Editing a minibinder against isopentenyl-diphosphate delta-isomerase

The target is isopentenyl-diphosphate delta-isomerase from Bacteroidota, or possibly one domain of it: MENLKDIILVDENDQPIGTGEKLDVHRKALMHRAFSVIVFDSEGKMLLQRRALSKYHSPGLWTNACCSHPRPGEDTLSAALRRLNEELGFQCHLHYHGRFHYIAPFDNGLTENEIDHVFSGIYNGEVPFNSNEVAEIMWVDGLTLRSWMKDKPEEFTVWFRIIYDRIAQFYPLKINLDFNVVG

The starting design is a 73-residue minibinder: NEFTPKEIEKEIKELSKKLMKLAKEKKLTKEEIDLIDKFRILQGMYALLGYDPEKLEKLIEFGKKLIKKLEKK

Computed backbone of the complex, before any changes:
């Protein structure tokens, strides 16, 4: 019977190789699967959450809409939709953008060593966030976020700073304008 | 080339509004809905990257071409 705090251990090719208890995995810096959800409104503002002060990891810091781990046997899109709803009280259609591997120490003696799967979506409604997990939310325009990240990076989670630095990697800068070429 | 970065941003937001309206009024395929979402995500993404005028002009062209295609449905 699997523990709800167990996460999926992976090799460098994102192939499952086992499971581990979440805190132990982070203490031992074991490579594991994760996901990040980035949400924009139709005006192009990004949804940020401020982590609740009671959270064990990075309390009170700002981050993208949702970051977490699939449970053993749970597909990553399903996990992203589940956690988005549990933390922020909504769902939206999510688009997958790929994955990247990173290793980063955080908090006292813990390390993220993860293959992070990046999703994005569009949402314009109310954000009835779970106050046990989220202290507040903000819709922020991109230039404001860029200045804020430059001036006060310590106000953001380590993983959001890493995702932010890699954002161009996940969103191609060239656009195919020929809608009629499809076979 | 008459557009400042603020004028380009305003036009992109107007295109996004129009695409949202078309999505409510028309029977769109999944692929067409995904293109609208792509436009809106790229809008947010390019704002993060500092609104490079060349990329923003291409995003406007993408939005206008998509609107023209969807209005014919």
């Amino acid at each position: 019977m699997e523990n709800l705090k167990d996460i999926i251990l992976v090799d460098e090719n994102d192939q499952p190789i086992g499971t581990g208890e979440k805190l132990d995995v982070h203490r031992k810096a074991l490579m594991h699967r994760a996901f990040s959800v980035i949400v924009f409104d139709s005006e192009g503002k990004m949804l940020l959450q401020r982590r609740a002060l009671s959270k064990y990891h990075s309390p009170g810091l700002w981050t993208n809409a949702c970051c977490s781990h699939p449970r053993p046997g749970e597909d990553t899109l399903s996990a992203a939709l589940r956690r988005l709803n549990e933390e922020l009280g909504f769902q939206c259609h999510l688009h997958y953008h790929g994955r990247f591997h990173y290793i980063a120490p955080f908090d006292n003696g813990l390390t993220e060593n993860e293959i992070d799967h990046v999703f994005s979506g569009i949402y314009n409604g109310e954000v009835p966030f779970n106050s046990n997990e989220v202290a507040e939310i903000m819709w922020v325009d991109g230039l404001t976020l860029r200045s804020w990240m430059k001036d006060k990076p310590e106000e953001f989670t380590v993983w959001f700073r890493i995702i932010y630095d890699r954002i161009a990697q996940f969103y191609p800068l060239k656009i195919n304008l020929d809608f009629n070429v499809v076979g | 080339n008459e557009f400042t970065p603020k004028e380009i941003e305003k036009e992109i937001k107007e295109l996004s509004k129009k695409l949202m309206k078309l999505a409510k009024e028309k029977k769109l395929t999944k692929e067409e809905i995904d293109l609208i979402d792509k436009f809106r995500i790229l809008q947010g993404m390019y704002a993060l990257l500092g609104y490079d005028p060349e990329k923003l002009e291409k995003l406007i062209e993408f939005g206008k071409k998509l609107i023209k295609k969807l209005e014919k449905k």

The binder's second helix lies across target strand residues Phe40, His95 and Ile122, and reaches a hydrophobic patch around target Ile167 and Tyr171. Its third helix meets a target loop bearing Leu177 and Phe179.

All structures and binding outcomes here are computed, and none is measured in an experiment. Each round edits the reference, meaning the best design so far. Residues belong to the binder unless labelled as the target's.

1. The first variant has arginine in place of Lys55, and the verdict is an equivalent binder, as modelled. In helix 3, arginine rests against target Leu173, which lysine only grazes, while Tyr51 loses target Leu143. The starting design remains the reference.

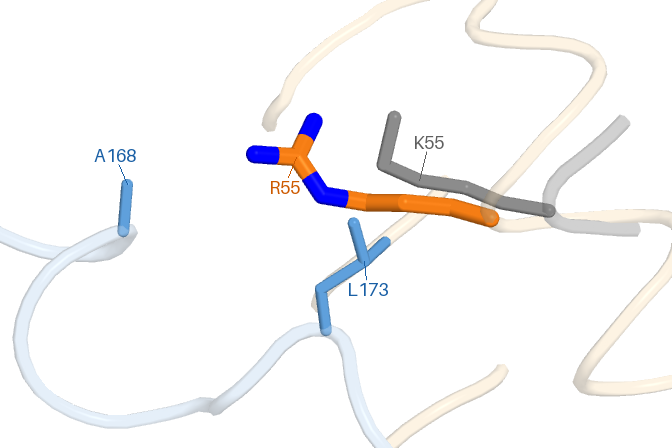
Arginine in place of Lys55, with the old side chain gray, the new one orange, and target Ala168 and Leu173 blue. In every panel, a dashed line is a polar contact in that particular model; the description keeps to bonds found in a majority of the models.

2. Arginine in place of Gln43 produces tighter predicted binding. This helix 2 glutamine hydrogen-bonds to the backbone of target Glu43, whereas arginine reaches the backbones of both target Ser42 and Glu43. Its longer, donor-rich side chain plausibly suits that loop, although Ser16 gives up its own bond there. Arg43 is carried forward.

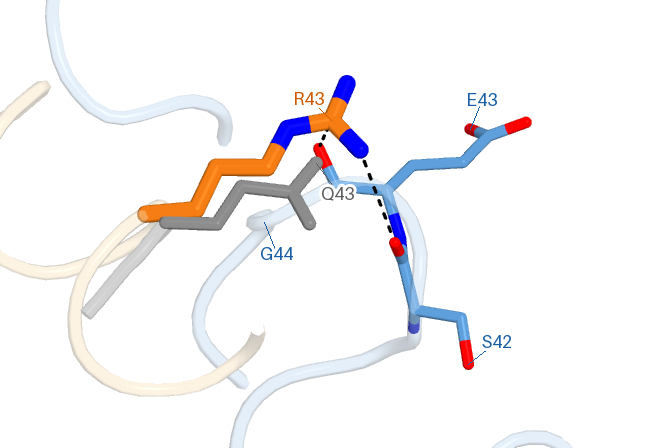
Arginine in place of Gln43, with target Ser42, Glu43 and Gly44.

3. With tyrosine in place of both Leu42 and Phe62, binding is expected to stay about the same. Position 42 in helix 2 still touches target Tyr171 and Ile175. Position 62 in helix 3 keeps target Leu177 and Phe179 and adds target Ile175, to no evident benefit. Neither edit is kept.

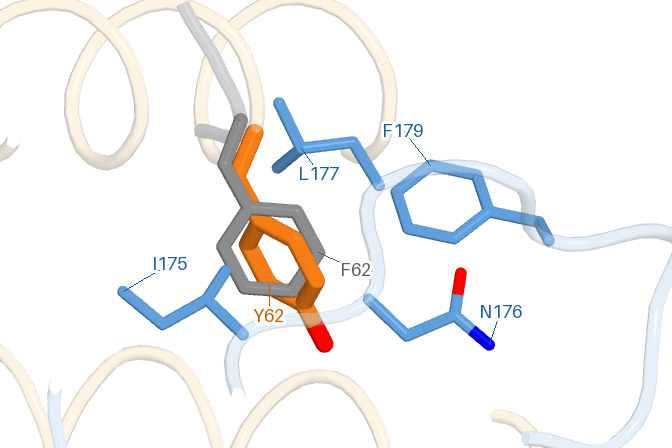
Tyrosine in place of Phe62, with target Ile175, Leu177 and Phe179.

4. Next come tyrosine in place of Leu42 and glutamine in place of Arg43. The computed verdict is an impaired binder. Tyr42 gains hydrogen bonds to target Asp178 and the backbone of target Lys174, but glutamine loses the backbone bond to target Ser42. Given rounds 2 and 3, removing arginine is the likelier cause. The reference stands.

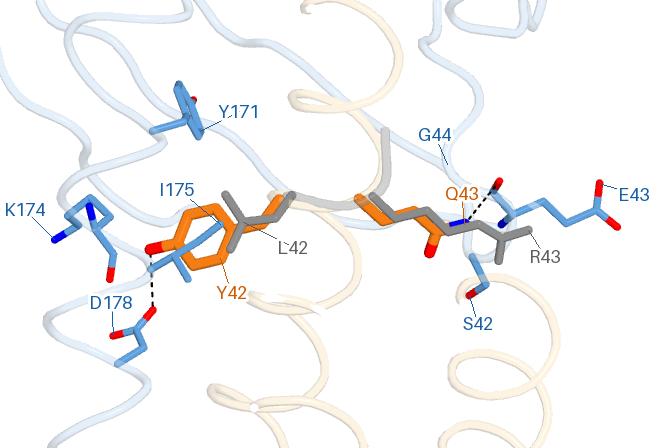
Tyrosine in place of Leu42 and glutamine in place of Arg43, with target Ser42, Glu43, Lys174 and Asp178.

5. Tryptophan in place of Leu42, with tyrosine in place of Leu48, produces much weaker predicted binding. In the reference, Leu42 meets target Tyr171 and Ile175, and Leu48, late in helix 2, meets target Gly142 and Leu145. The variant cannot be placed reliably on the target. Crowding by either larger ring is possible, but there are no contacts to confirm it. Both edits are dropped.

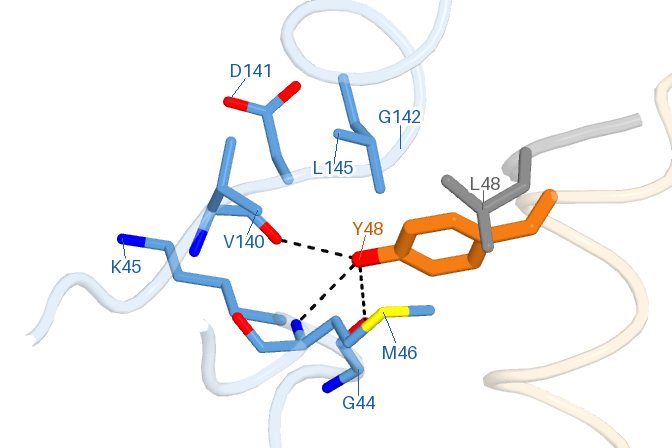
Tyrosine in place of Leu48, with target Met46, Gly142 and Leu145.

6. For the variant with phenylalanine in place of Tyr51, predicted binding hardly changes. Without its hydroxyl, this loop residue leaves target Leu143 and finds no lasting partner, suggesting that the contact contributes little. Tyr51 stays.

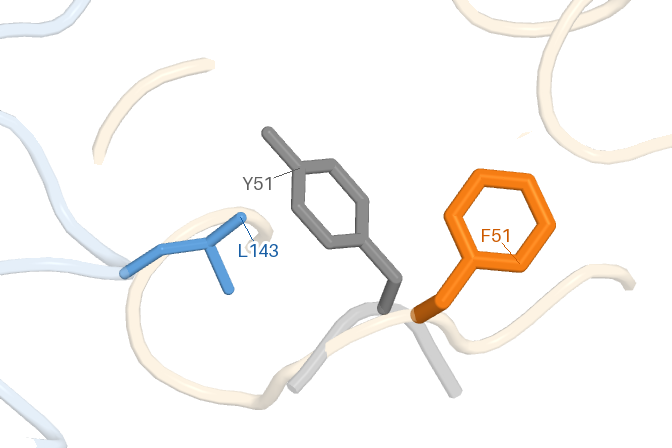
Phenylalanine in place of Tyr51, with target Leu143.

7. This round puts glycine in place of Leu42 and isoleucine in place of Met45. The predicted verdict is a greatly improved binder. Glycine only skims target Tyr171, Pro172 and Leu173. Isoleucine, a turn along helix 2, keeps methionine's partners and adds target Phe170. Meanwhile Ile41 reaches target Pro172, Arg40 hydrogen-bonds to target Ser42, and the Lys55 backbone bonds to target Tyr171. Removing a side chain may let the helix settle closer, though this round alone cannot divide the credit. Both edits enter the reference.

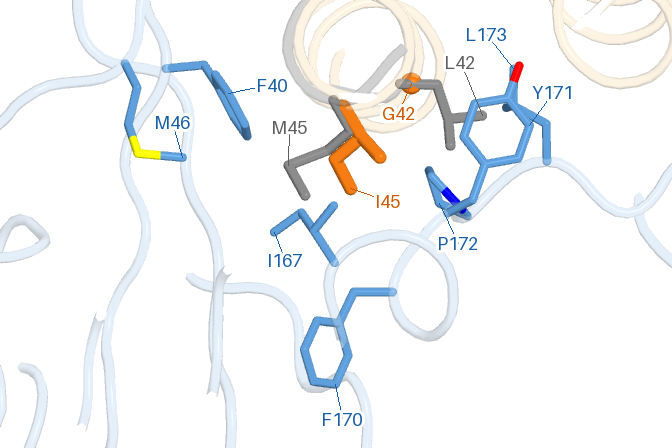
Glycine in place of Leu42 and isoleucine in place of Met45, with target Phe40, Phe170, Tyr171 and Pro172.

8. Leucine in place of Asp37 and arginine in place of Lys65 produce far weaker modelled binding. In helix 2, leucine cannot make aspartate's hydrogen bond to target His95, and the binder shifts on the target. Position 65 in helix 3 touches target Phe179 either way, so suspicion falls mainly on the lost polar anchor. Neither edit is kept.

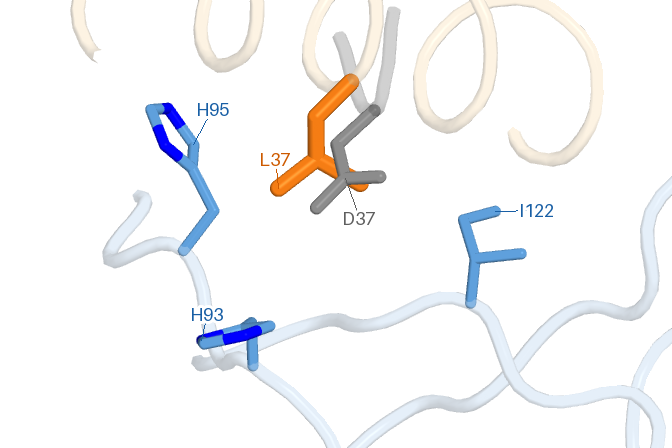
Leucine in place of Asp37, with target His93, His95 and Ile122.

9. With isoleucine in place of Leu35 and leucine in place of Lys55, binding is predicted to deteriorate. Position 35 in helix 2 loses target Phe179. Position 55 trades its packing and backbone hydrogen bond with target Tyr171 for contact with target Pro172. Either loss could matter, and the reference is unchanged.

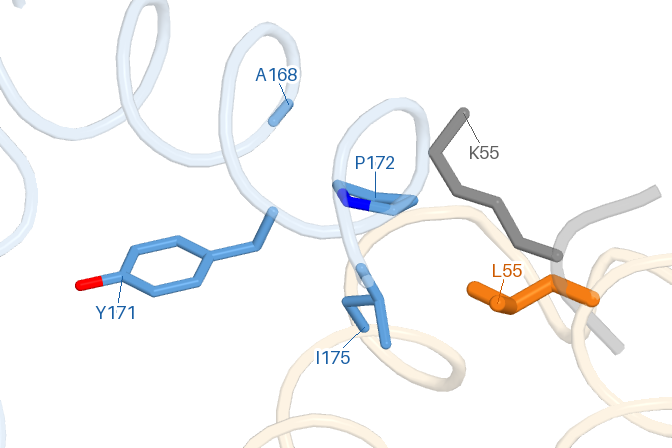
Leucine in place of Lys55, with target Tyr171 and Pro172.

10. Here the edits are serine in place of Tyr46 and glycine in place of Leu56. The computed verdict is an improved binder. In helix 2, the small serine hydrogen-bonds to target Tyr171, which the bulky tyrosine only brushes. Gly56 in helix 3 just reaches the same residue, whereas leucine has no stable target contact. Leu49 also settles against that ring, so the smaller pair may make room for it. Both edits are carried forward.

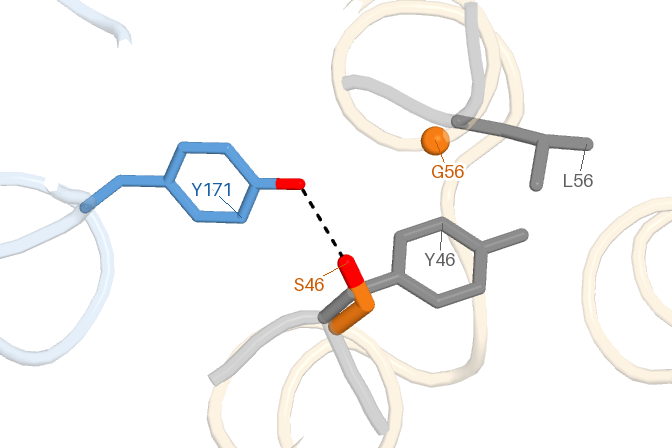
Serine in place of Tyr46 and glycine in place of Leu56, with target Tyr171.

11. Methionine in place of Ile45 leaves predicted binding essentially unaltered. Both side chains lie against target Phe40, Ile167, Phe170 and Tyr171. This suggests that Gly42 supplies most of the gain in round 7, although the surrounding sequence now differs. Ile45 stays.

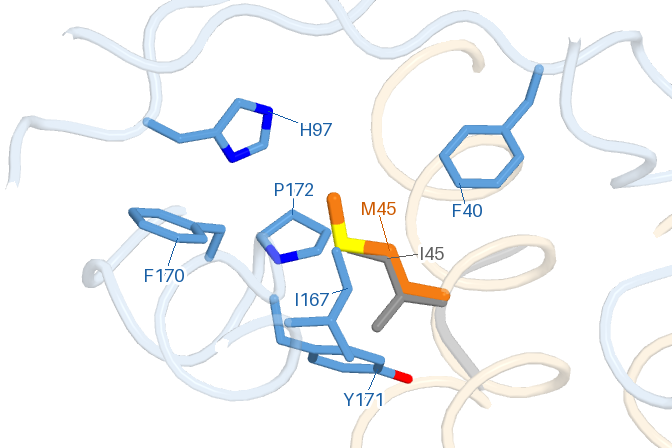
Methionine in place of Ile45, with target Phe40, Ile167, Phe170 and Tyr171.

12. For the variant with alanine in place of Gly44 and leucine in place of Ile45, binding is expected to deteriorate sharply. Alanine presses on target Phe40 and Gly44, which the binder's glycine scarcely meets. Position 45 loses target Phe40, and Ile41 loses target Ser120 and Pro172. The added methyl may prop helix 2 away, or leucine's branching may fit poorly. Both edits are dropped.

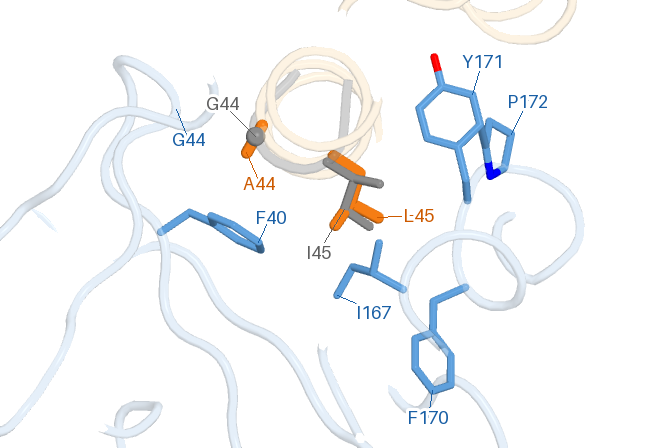
Alanine in place of Gly44 and leucine in place of Ile45, with target Phe40, Gly44 and Ile167.

13. This variant carries glycine in place of Glu9 and tyrosine in place of Lys69. The modelled verdict is an equivalent binder. Position 9 in helix 1 loses only a faint touch on target Leu143. Tyr69 in helix 3 gains contact with target Phe179, perhaps redundantly, since other side chains already cover it. The reference stands.

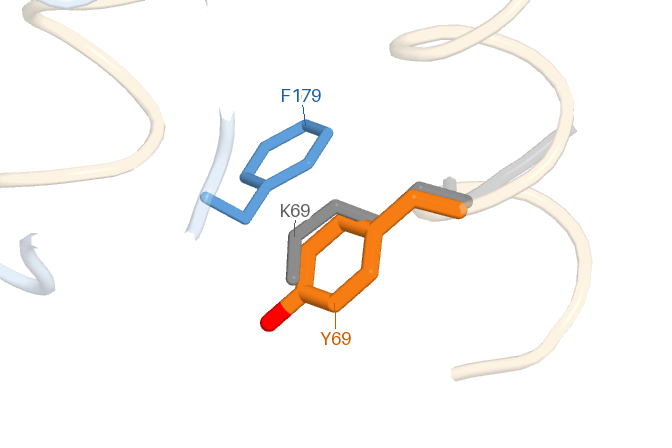
Tyrosine in place of Lys69, with target Phe179.

14. Methionine in place of Ile45, with tyrosine in place of Ser46, produces much weaker predicted binding. Methionine keeps isoleucine's contacts, but target Tyr171 loses both the serine hydrogen bond and its packing with the binder's Leu49. Because methionine alone is neutral in round 11, the change at position 46 is the likely cause. Neither edit is kept.

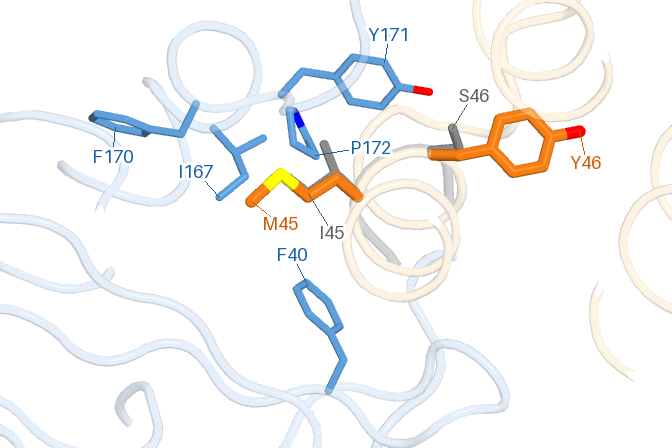
Methionine in place of Ile45 and tyrosine in place of Ser46, with target Phe40, Ile167 and Tyr171.

15. With isoleucine in place of Asp37 and aspartate in place of Gly42, computed binding deteriorates greatly. The hydrogen bond to target His95 disappears and the binder shifts, as in round 8. Asp42 bonds to the backbone of target Leu173, but brings a charge against target Tyr171 and Pro172, where shedding water may be costly. Either edit could be responsible, and both are dropped.

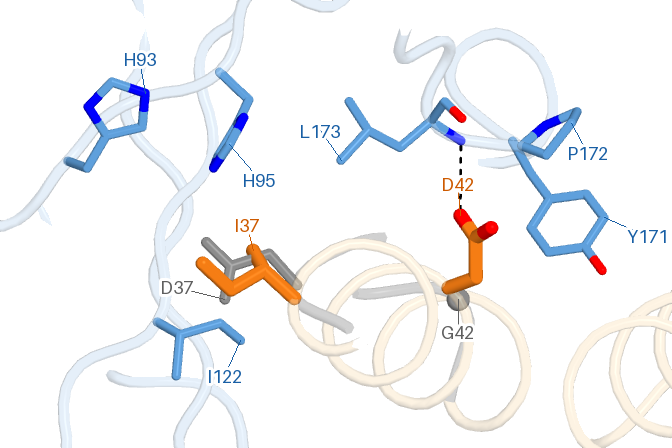
Isoleucine in place of Asp37 and aspartate in place of Gly42, with target His95, Tyr171, Pro172 and Leu173.

The best design in the series is the round 10 variant, which carries Gly42, Arg43, Ile45, Ser46 and Gly56. Its interface is modelled with confidence, and its predicted binding is far better than that of the start: NEFTPKEIEKEIKELSKKLMKLAKEKKLTKEEIDLIDKFRIGRGISALLGYDPEKGEKLIEFGKKLIKKLEKK

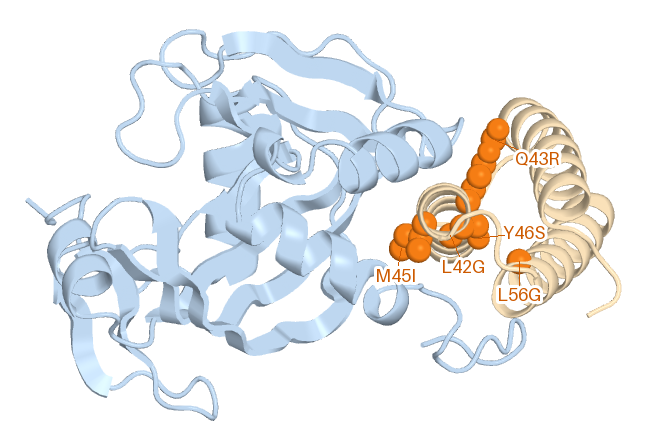
The final complex, with the target pale blue, the binder pale orange, and side chains that differ from the start as orange spheres.

The predictions favor an interface carried by helix 2. Its aliphatic Ile41, Leu48 and Leu49, with isoleucine or methionine at 45, cover the surface around target Phe40, Ile167 and Tyr171. Polar side chains border this core: Asp37 for target His95, Arg40 and Arg43 for the loop at target Ser42, and a small hydroxyl at 46 for target Tyr171. Glycine appears preferable at 42, while Gly56 is favored as a pair with Ser46 and is untested alone. In helix 3, an aromatic ring at 62 covers target Leu177 and Phe179, and extra packing nearby brings no predicted gain.

The models argue against glutamine at 43 and tyrosine at 46. On the less certain evidence of paired edits, they also disfavor a hydrophobic residue at 37, aspartate at 42, Trp42 with Tyr48, Ala44 with Leu45, and Ile35 with Leu55.